Interviewer: A tryptophan sits just past a glycine-proline-glycine turn in this target, a helix-turn-helix domain-containing protein from Microbulbifer. The binder is an antibody Fv, numbered sequentially along each chain.

Target: MEKNNVEALLKQIGSNIKALRKQKGPGWTQEKLAELAGISSKHLSDIELGKYNVSVAYLCRIADALGVCYKQLLVNEPE

Starting design: VH: EVQLVESGGGLVQPGGSLRLSCAASGFTFSDYFMSWVRQAPGKGLEWVSVIMAGGGTNYADSVKGRFTISRHNSKNTLYLQMNSLRAEDTAVYYCARIDHSLDVWGQGTTVTVSS VL: DIVMTQSPSFLSASVGDRVTITCRASQGIYDFLAWYQQKPGKAPKLLIYAADKLESGVPSRFSGSGSGTEFTLTISSLQPEDFATYYCQQDASISSSTFGQGTKLEIK

Backbone model:
């Protein structure tokens, strides 16, 4: 089902964001990343949990704040 | 009280090996990233290595391939295995806890690499 | 690697003076900048984290400011116990952290 594919993708994106954020160090809280990306902490929390249908614009802001290419948020690879 | 106590420093010849230990107490050791930082006599601070709470590691280029950071969470102990030691590795070695920044430091253990 | 450059390397000042130490990063680090104090024969002590946040137990005469590439540590009224070497550190990525070269502060 297409809905199940979207839910799986959103969870993978959320997991990737959380992993990349945590790899930067303990100063990279959800609140800090949300601040640097210019989005609300609520949205970032929901995005990391895969509970929010995140826009390409939000993905680009998050990737920019983390210093990575947005494509890294879409893949299943570590690093 | 939160404490870090380093041990294992000493005099060693170039090419030798030494293992440093850092005993942690007063906090949940397994929750924290930990770091080694060194200071050569009369010189500034130099970051050496980090180990993440989940076990991921990284090293300064000057020690990569020669030093190995590790931790034993049930013993509340951080380690630094130092191989192929050089005169340039002579320093006081500090163990430090990371909570945003290096908020807790040990008093250091001295490593001297000399013929 | 991100190079951290402190200025001045050496500073002499009198009790009661306002002292400013500058740290410059070779690339943007947002506010991931810490300041440490080290007295002779002692381990460093964290003063400031996240550029401007005072660590618990640090006297309020210490303050930090800056973001991006330019940062300052200010001591508003220098005390005799502030004789020490001061270091900045970038921790924008904990896996590649670097320190400035240090600023030695002597009290006249």
């Amino acid at each position: 089902m297409e809905k199940n594919n979207v839910e799986a993708l959103l969870k993978q994106i959320g997991s990737n964001i959380k992993a990349l954020r945590k790899q930067k160090g303990p100063g990279w809280t959800q609140e800090k990343l949300a601040e640097l990306a210019g989005i609300s902490s609520k949205h970032l929390s929901d995005i990391e949990l895969g509970k929010y249908n995140v826009s390409v614009a939000y993905l680009c802001r998050i990737a920019d704040a983390l210093g990575v290419c947005y494509k890294q948020l879409l893949v299943n690879e570590p690093e | 009280e939160v404490q870090l106590v380093e041990s294992g420093g000493g005099l060693v010849q170039p090419g030798g090996s030494l293992r440093l230990s850092c005993a942690a107490s007063g906090f949940t050791f397994s929750d924290y990233f930990m770091s080694w930082v060194r200071q050569a006599p009369g010189k500034g601070l130099e970051w050496v290595s980090v180990i993440m709470a989940g076990g991921g590691t990284n090293y300064a280029d000057s020690v990569k391939g020669r030093f190995t950071i590790s931790r034993h969470n049930s013993k509340n102990t951080l380690y630094l295995q130092m191989n192929s030691l050089r005169a340039e590795d002579t320093a006081v070695y500090y163990c430090a806890r990371i909570d945003h920044s290096l908020d807790v430091w040990g008093q250091g253990t001295t490593v001297t690499v000399s013929s | 690697d991100i190079v951290m450059t402190q200025s001045p390397s050496f500073l002499s000042a009198s009790v009661g003076d306002r002292v400013t130490i500058t740290c410059r990063a070779s690339q943007g680090i947002y506010d991931f900048l810490a300041w440490y104090q080290q007295k002779p024969g002692k381990a460093p002590k964290l003063l400031i984290y996240a550029a401007d946040k005072l660590e618990s137990g640090v006297p309020s005469r210490f303050s930090g400011s800056g973001s991006g590439t330019e940062f300052t540590l200010t001591i508003s009224s220098l005390q005799p116990e502030d004789f020490a070497t001061y270091y900045c550190q970038q921790d924008a990525s904990i896996s590649s952290s670097t320190f400035g070269q240090g600023t030695k502060l002597e009290i006249k």

How does the antibody meet that tryptophan?

Designer: The target's W28 ends a loop running through G25, P26 and G27, with helical Q23, K24, K32, L36 and A65 nearby. The light chain surrounds W28, while the heavy chain covers Q23, P26 and G27. Every structure and outcome here comes from computation, with no experimental test behind it.

Interviewer: Take heavy I98F with light A92G. Heavy I98 rests on the target's P26, and light A92 makes a backbone hydrogen bond to W28.

Designer: That design falls far behind in the prediction, with no reliable placement on the target. Phenylalanine may crowd the proline, or glycine may loosen the light-chain loop.

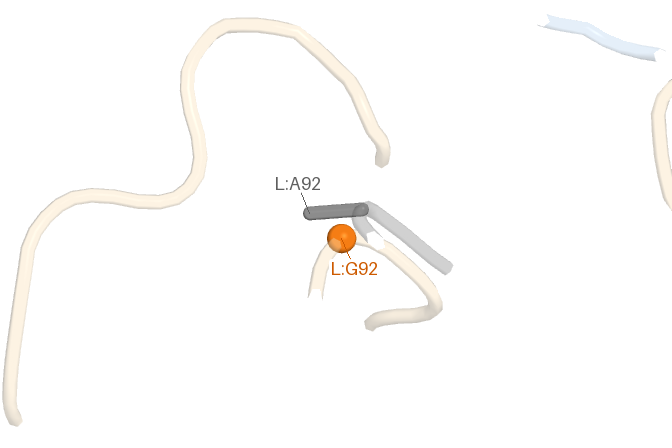
Light A92G overlaid on the earlier pose, with no target residue near enough to draw; close-ups show old side chains in gray, new ones in orange and target residues in blue. In every panel, a dashed line is a polar contact in that particular model; only those that persist from model to model count as bonds in the text.

Interviewer: What about heavy I98Y, again beside P26, with light I94Q? Light I94 lies against the target's K24 and G25 and bonds to K24 backbone to backbone.

Designer: It scores far below the start, and the docking becomes uncertain. Tyrosine adds bulk and glutamine adds polarity, but I can't separate their effects.

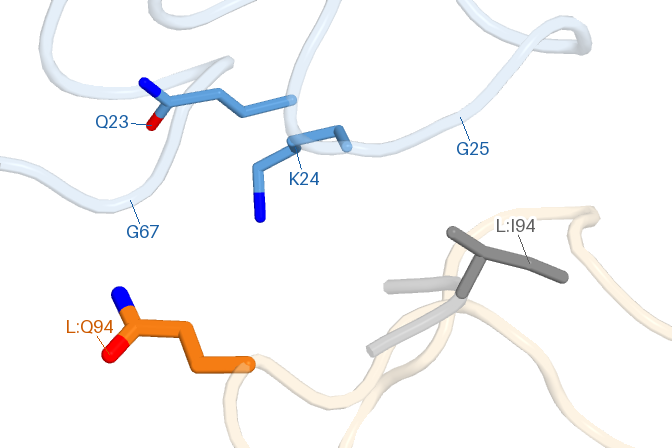
Light I94Q overlaid on the earlier pose, near target Q23, K24 and G25.

Interviewer: Suppose the P26 contact shrinks, with heavy I98V, alongside light Y30R. That tyrosine touches the target's W28 and L36 and hydrogen-bonds to the A65 backbone.

Designer: The calculation strongly disfavors the pair and settles on no pose. Arginine may be a poor substitute for a ring against those hydrophobic residues, especially near the target's positive K32.

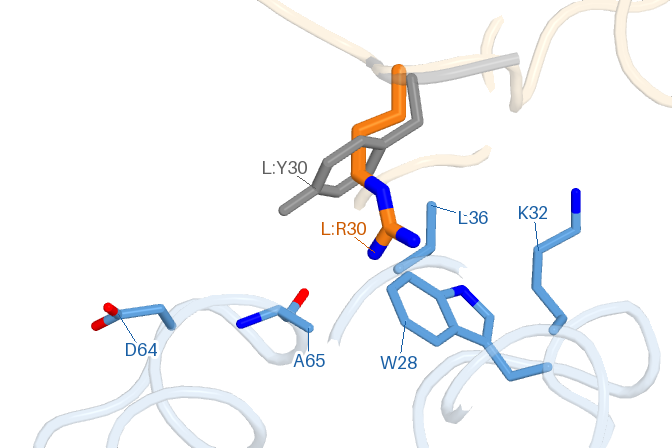
Light Y30R overlaid on the earlier pose, near target W28, K32, L36 and A65.

Interviewer: And light I94Q alone, at the K24 and G25 contact?

Designer: The modelled interface deteriorates sharply, leaving no dependable arrangement. This mutation is therefore enough to upset the starting design. Glutamine can make the same backbone bond, so I suspect the side chain's fit in these particular surroundings.

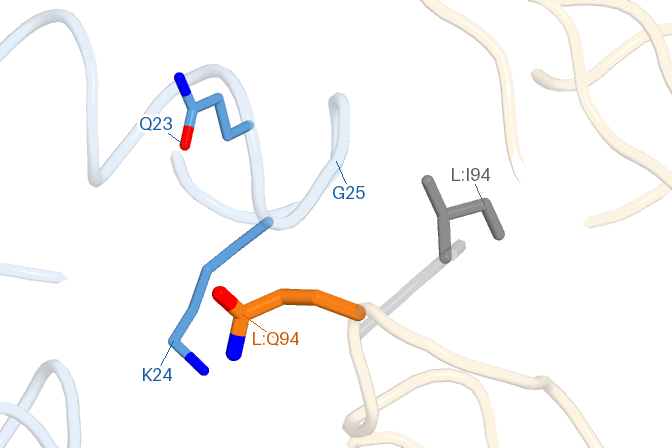
Light I94Q overlaid on the earlier pose, beside target Q23, K24 and G25.

Interviewer: Heavy H100 touches the target's G27, and light D31 forms a salt bridge with K32. What do heavy H100Y and light D31E do?

Designer: They come out far behind, without a trustworthy complex. Glutamate keeps the charge but reaches farther, which could misalign the bridge. The larger tyrosine could also crowd the turn.

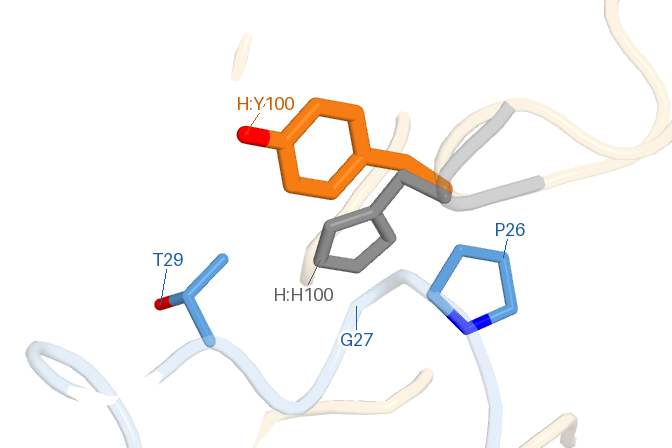
Heavy H100Y overlaid on the earlier pose, near target P26, G27 and T29.

Interviewer: Light D31N alters that same K32 partner, and comes with light S95A, where serine only grazes the target's Q23.

Designer: This design scores far below the start, its position unresolved. Asparagine has roughly aspartate's shape without its charge, so losing the salt bridge is a plausible cause, though the serine mutation may contribute.

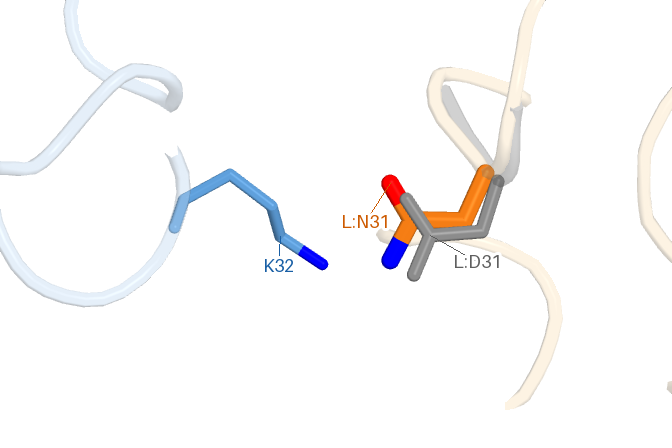
Light D31N overlaid on the earlier pose, opposite target K32.

Interviewer: How about heavy H100P at the G27 contact, with light D31E facing K32?

Designer: The pair is heavily disfavored, and no convincing pose emerges. Light D31E is common to this design and the one with heavy H100Y, which casts suspicion on glutamate without isolating it.

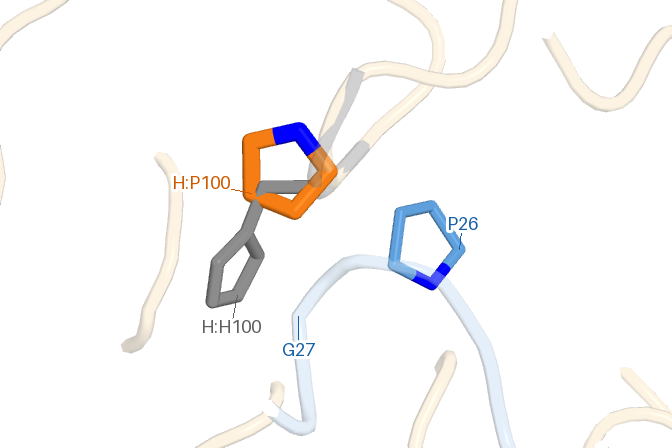
Heavy H100P overlaid on the earlier pose, beside target P26 and G27.

Interviewer: Now heavy I98V over P26, with light Y30E in place of the ring touching W28, L36 and A65.

Designer: The prediction puts it far behind and can't place the antibody with confidence. Neither charge seems to suit light 30, but both designs also carry heavy I98V, which may leave a gap over the proline.

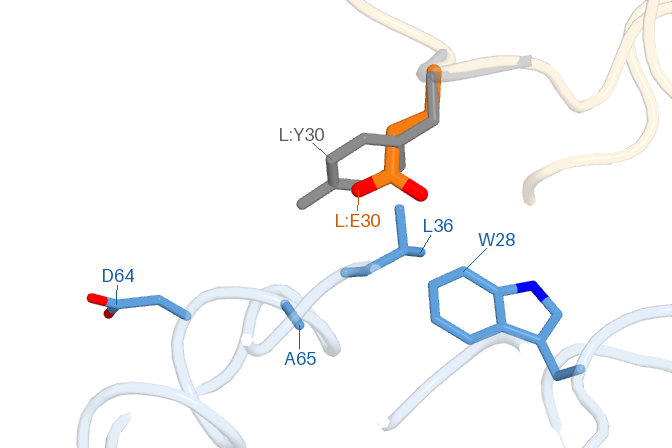
Light Y30E overlaid on the earlier pose, near target W28, L36, D64 and A65.

Interviewer: Light D91 brushes the target's K24, and light I94 bonds to its backbone. What happens with light D91N and I94P?

Designer: The modelled interface deteriorates badly, with no clear docking. Proline lacks a backbone amide hydrogen and restricts the loop, which could break that bond. Removing a negative charge near the lysine may also matter.

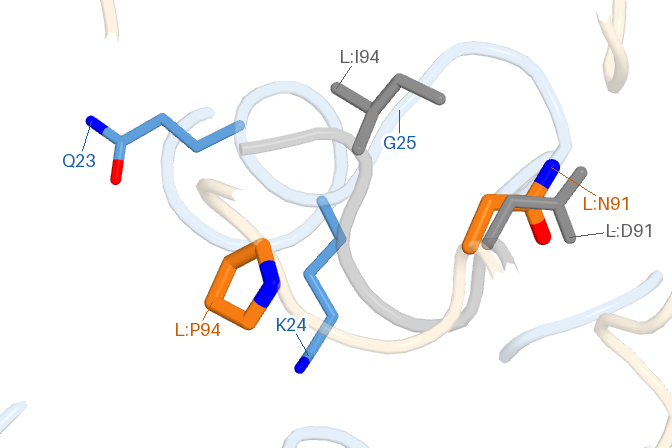
Light I94P and D91N overlaid on the earlier pose, near target Q23, K24 and G25.

Interviewer: Consider light A92F and S93D. The alanine has its backbone bond to W28, and the serine makes only glancing contact with K24.

Designer: This design comes out ahead in the prediction and becomes the current lead. Light F92 keeps the W28 bond, adds a backbone hydrogen bond to K24 and lies against both residues. Light D93 skims Q23 and K24, and light Y30 gains packing with A65. Added hydrophobic surface and an acid near the lysine could each help.

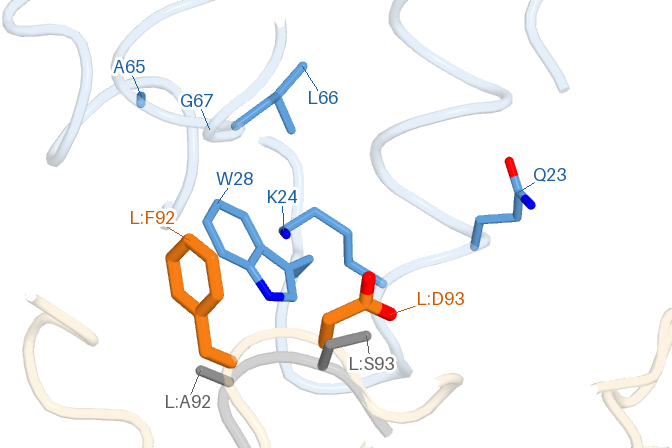
Light A92F and S93D, near target Q23, K24, W28 and A65.

Interviewer: On that lead, take heavy I98F at P26 with light F32L. Light F32 sits against the target's G27, W28 and K32.

Designer: It scores far below the current lead and has no credible pose. Leucine may not replace a flat ring spanning those residues, though heavy I98F is again a suspect.

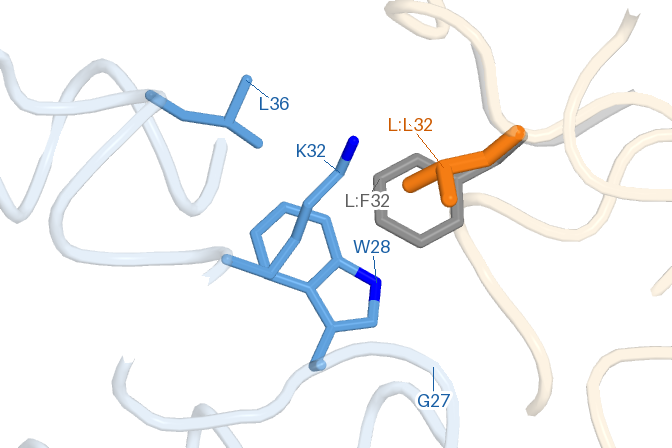
Light F32L overlaid on the earlier pose, near target G27, W28, K32 and L36.

Interviewer: Heavy F33 covers the target's G25 and P26. What about heavy F33P, with light D31E at the K32 bridge?

Designer: The calculation disfavors it by a wide margin, and the placement is unreliable. Aromatic rings stack well on proline, so losing one could be costly, but the glutamate confounds that reading.

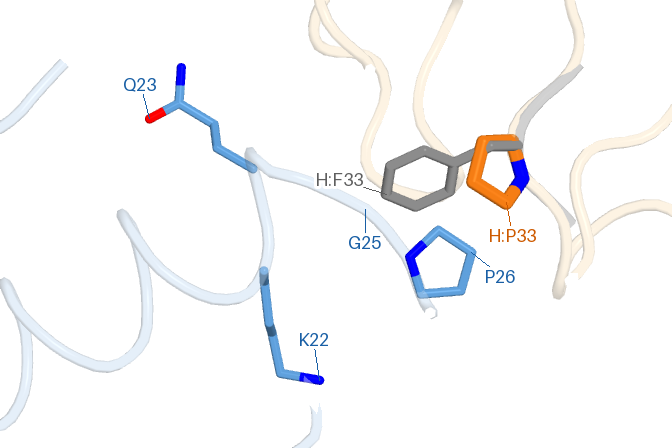
Heavy F33P overlaid on the earlier pose, near target Q23, G25 and P26.

Interviewer: Then light Y30L and I94S? The tyrosine touches W28, L36 and A65, bonding to the A65 backbone, while the isoleucine meets K24 and G25.

Designer: That falls far behind the current lead, with no settled complex. Leucine has no hydroxyl for the hydrogen bond and serine offers little surface, so both may give up useful contact.

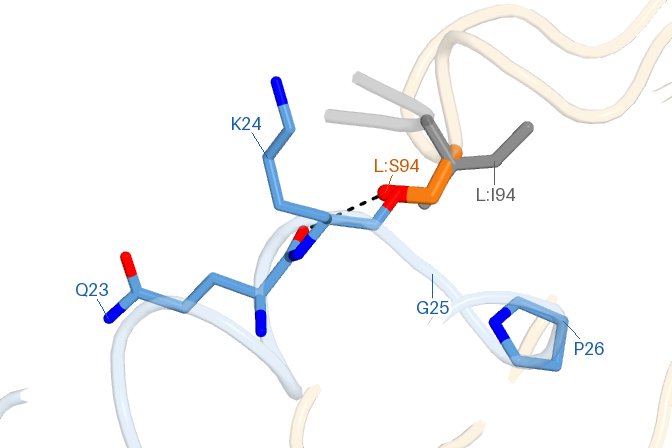
Light I94S, near target Q23, K24, G25 and P26.

Interviewer: Heavy M52 leans on the target's Q23, and light F92 packs against and bonds to K24 and W28. How do heavy M52L and light F92L fare?

Designer: The modelled interface improves, making this the current lead. Heavy L52 still meets Q23. Light L92 retains only the backbone bond to W28, and light Y30 loses its packing with W28 and A65. Those losses don't explain the gain, but they show that light 92 needn't be aromatic.

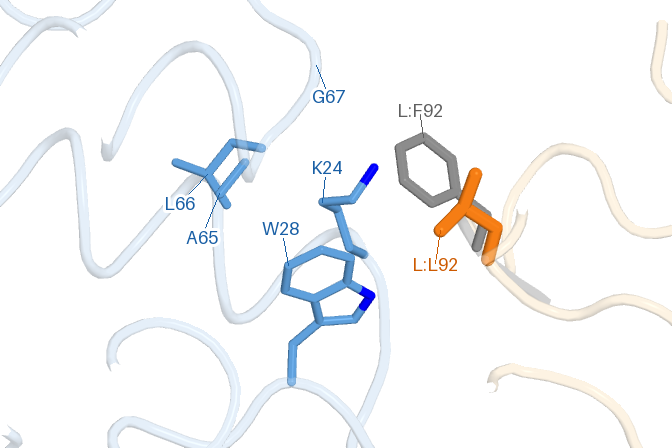
Light F92L, near target K24, W28, A65 and L66.

Interviewer: From there, take heavy H100P, where histidine touches G27, and light I94Q, where isoleucine meets K24 and G25.

Designer: Together they score above the current lead and replace it. Heavy P100 rests on P26, and light Q94 preserves the backbone bond to K24 and the packing with K24 and G25. Each mutation appears earlier in designs that fall far behind, glutamine even alone. Perhaps the new neighbors at light 92 and 93 accommodate it, or the heavy-chain proline compensates by stiffening its loop.

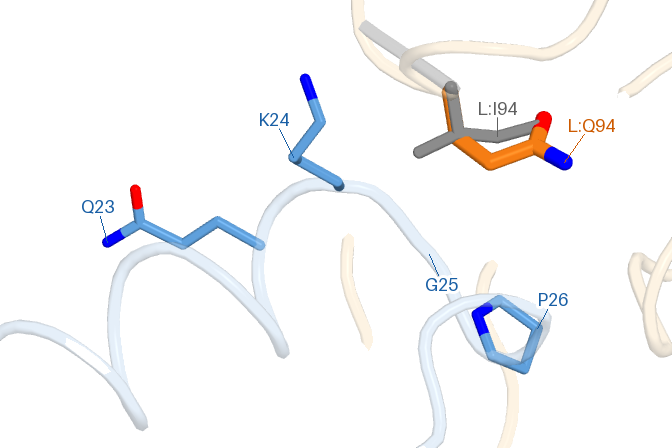
Light I94Q, beside target Q23, K24, G25 and P26.

Interviewer: What of light Y30D and L33V? The tyrosine now touches just L36, and the leucine has no consistent target contact.

Designer: The design is strongly disfavored, and the pose becomes doubtful. Aspartate is a poor partner for the target's leucine, while valine might disturb the loop from beneath.

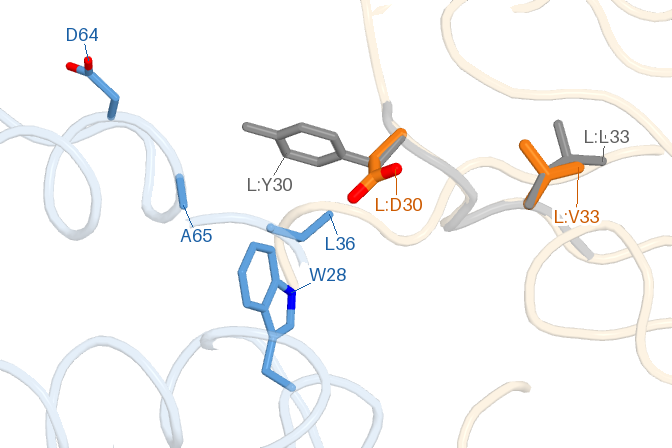
Light Y30D and L33V overlaid on the earlier pose, near target W28, L36, D64 and A65.

Interviewer: And heavy L52S alone, where leucine lies against Q23?

Designer: It comes out ahead in the prediction and becomes the current lead. Heavy S52 makes no lasting contact with the target, so that packing appears dispensable. A small polar residue may suit the space beside glutamine better, though no new contact accounts for the gain.

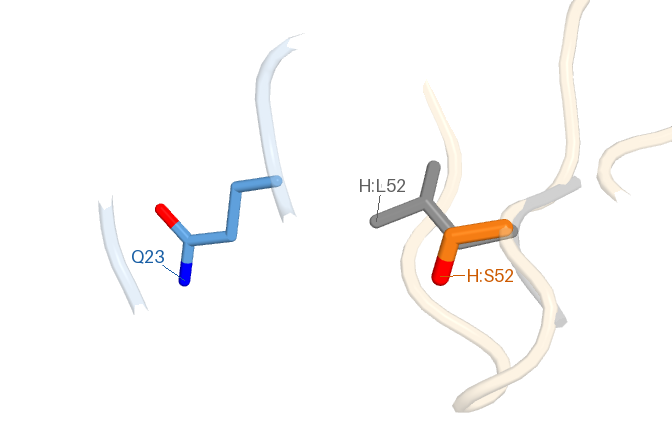
Heavy L52S, near target Q23.

Interviewer: Which design is best overall?

Designer: That one. It scores far above the start and has a confidently predicted interface, carrying heavy M52S and H100P with light A92L, S93D and I94Q. In this model, light D93 lies against the target's K24 and forms a salt bridge with it.

Final design: VH: EVQLVESGGGLVQPGGSLRLSCAASGFTFSDYFMSWVRQAPGKGLEWVSVISAGGGTNYADSVKGRFTISRHNSKNTLYLQMNSLRAEDTAVYYCARIDPSLDVWGQGTTVTVSS VL: DIVMTQSPSFLSASVGDRVTITCRASQGIYDFLAWYQQKPGKAPKLLIYAADKLESGVPSRFSGSGSGTEFTLTISSLQPEDFATYYCQQDLDQSSSTFGQGTKLEIK

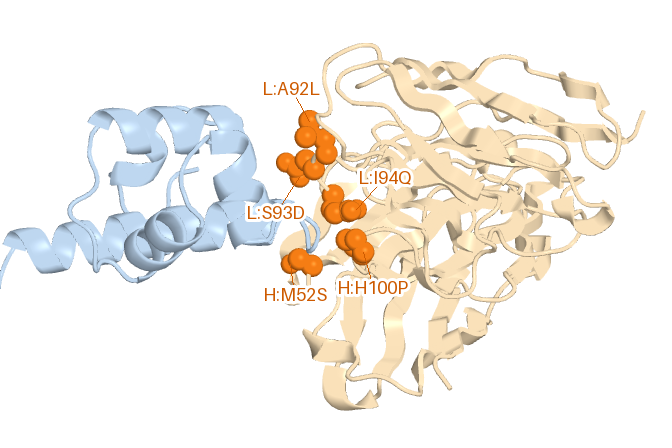
The whole final complex, with the target in pale blue, the binder in pale orange and side chains that differ from the start as orange spheres.

Interviewer: So what does this target want from a binder?

Designer: The predictions favor nonpolar cover for its turn: heavy F33, I98 and P100 around P26, and light F32 against G27, W28 and K32. Light Y30 supplies a ring beside L36. They also favor aspartates at light 31 and 93, opposite K32 and K24.

Light 92 and 94 hold W28 and K24 through backbone hydrogen bonds. Leucine or phenylalanine suits light 92, while glutamine at light 94 is favored only alongside other mutations. Heavy 52 can be small and polar.

The calculations argue against resizing heavy I98, giving up the rings at heavy 33, light 30 and light 32, lengthening or neutralizing light D31, and putting proline or serine at light 94. Those warnings all come from paired mutations, so each is provisional.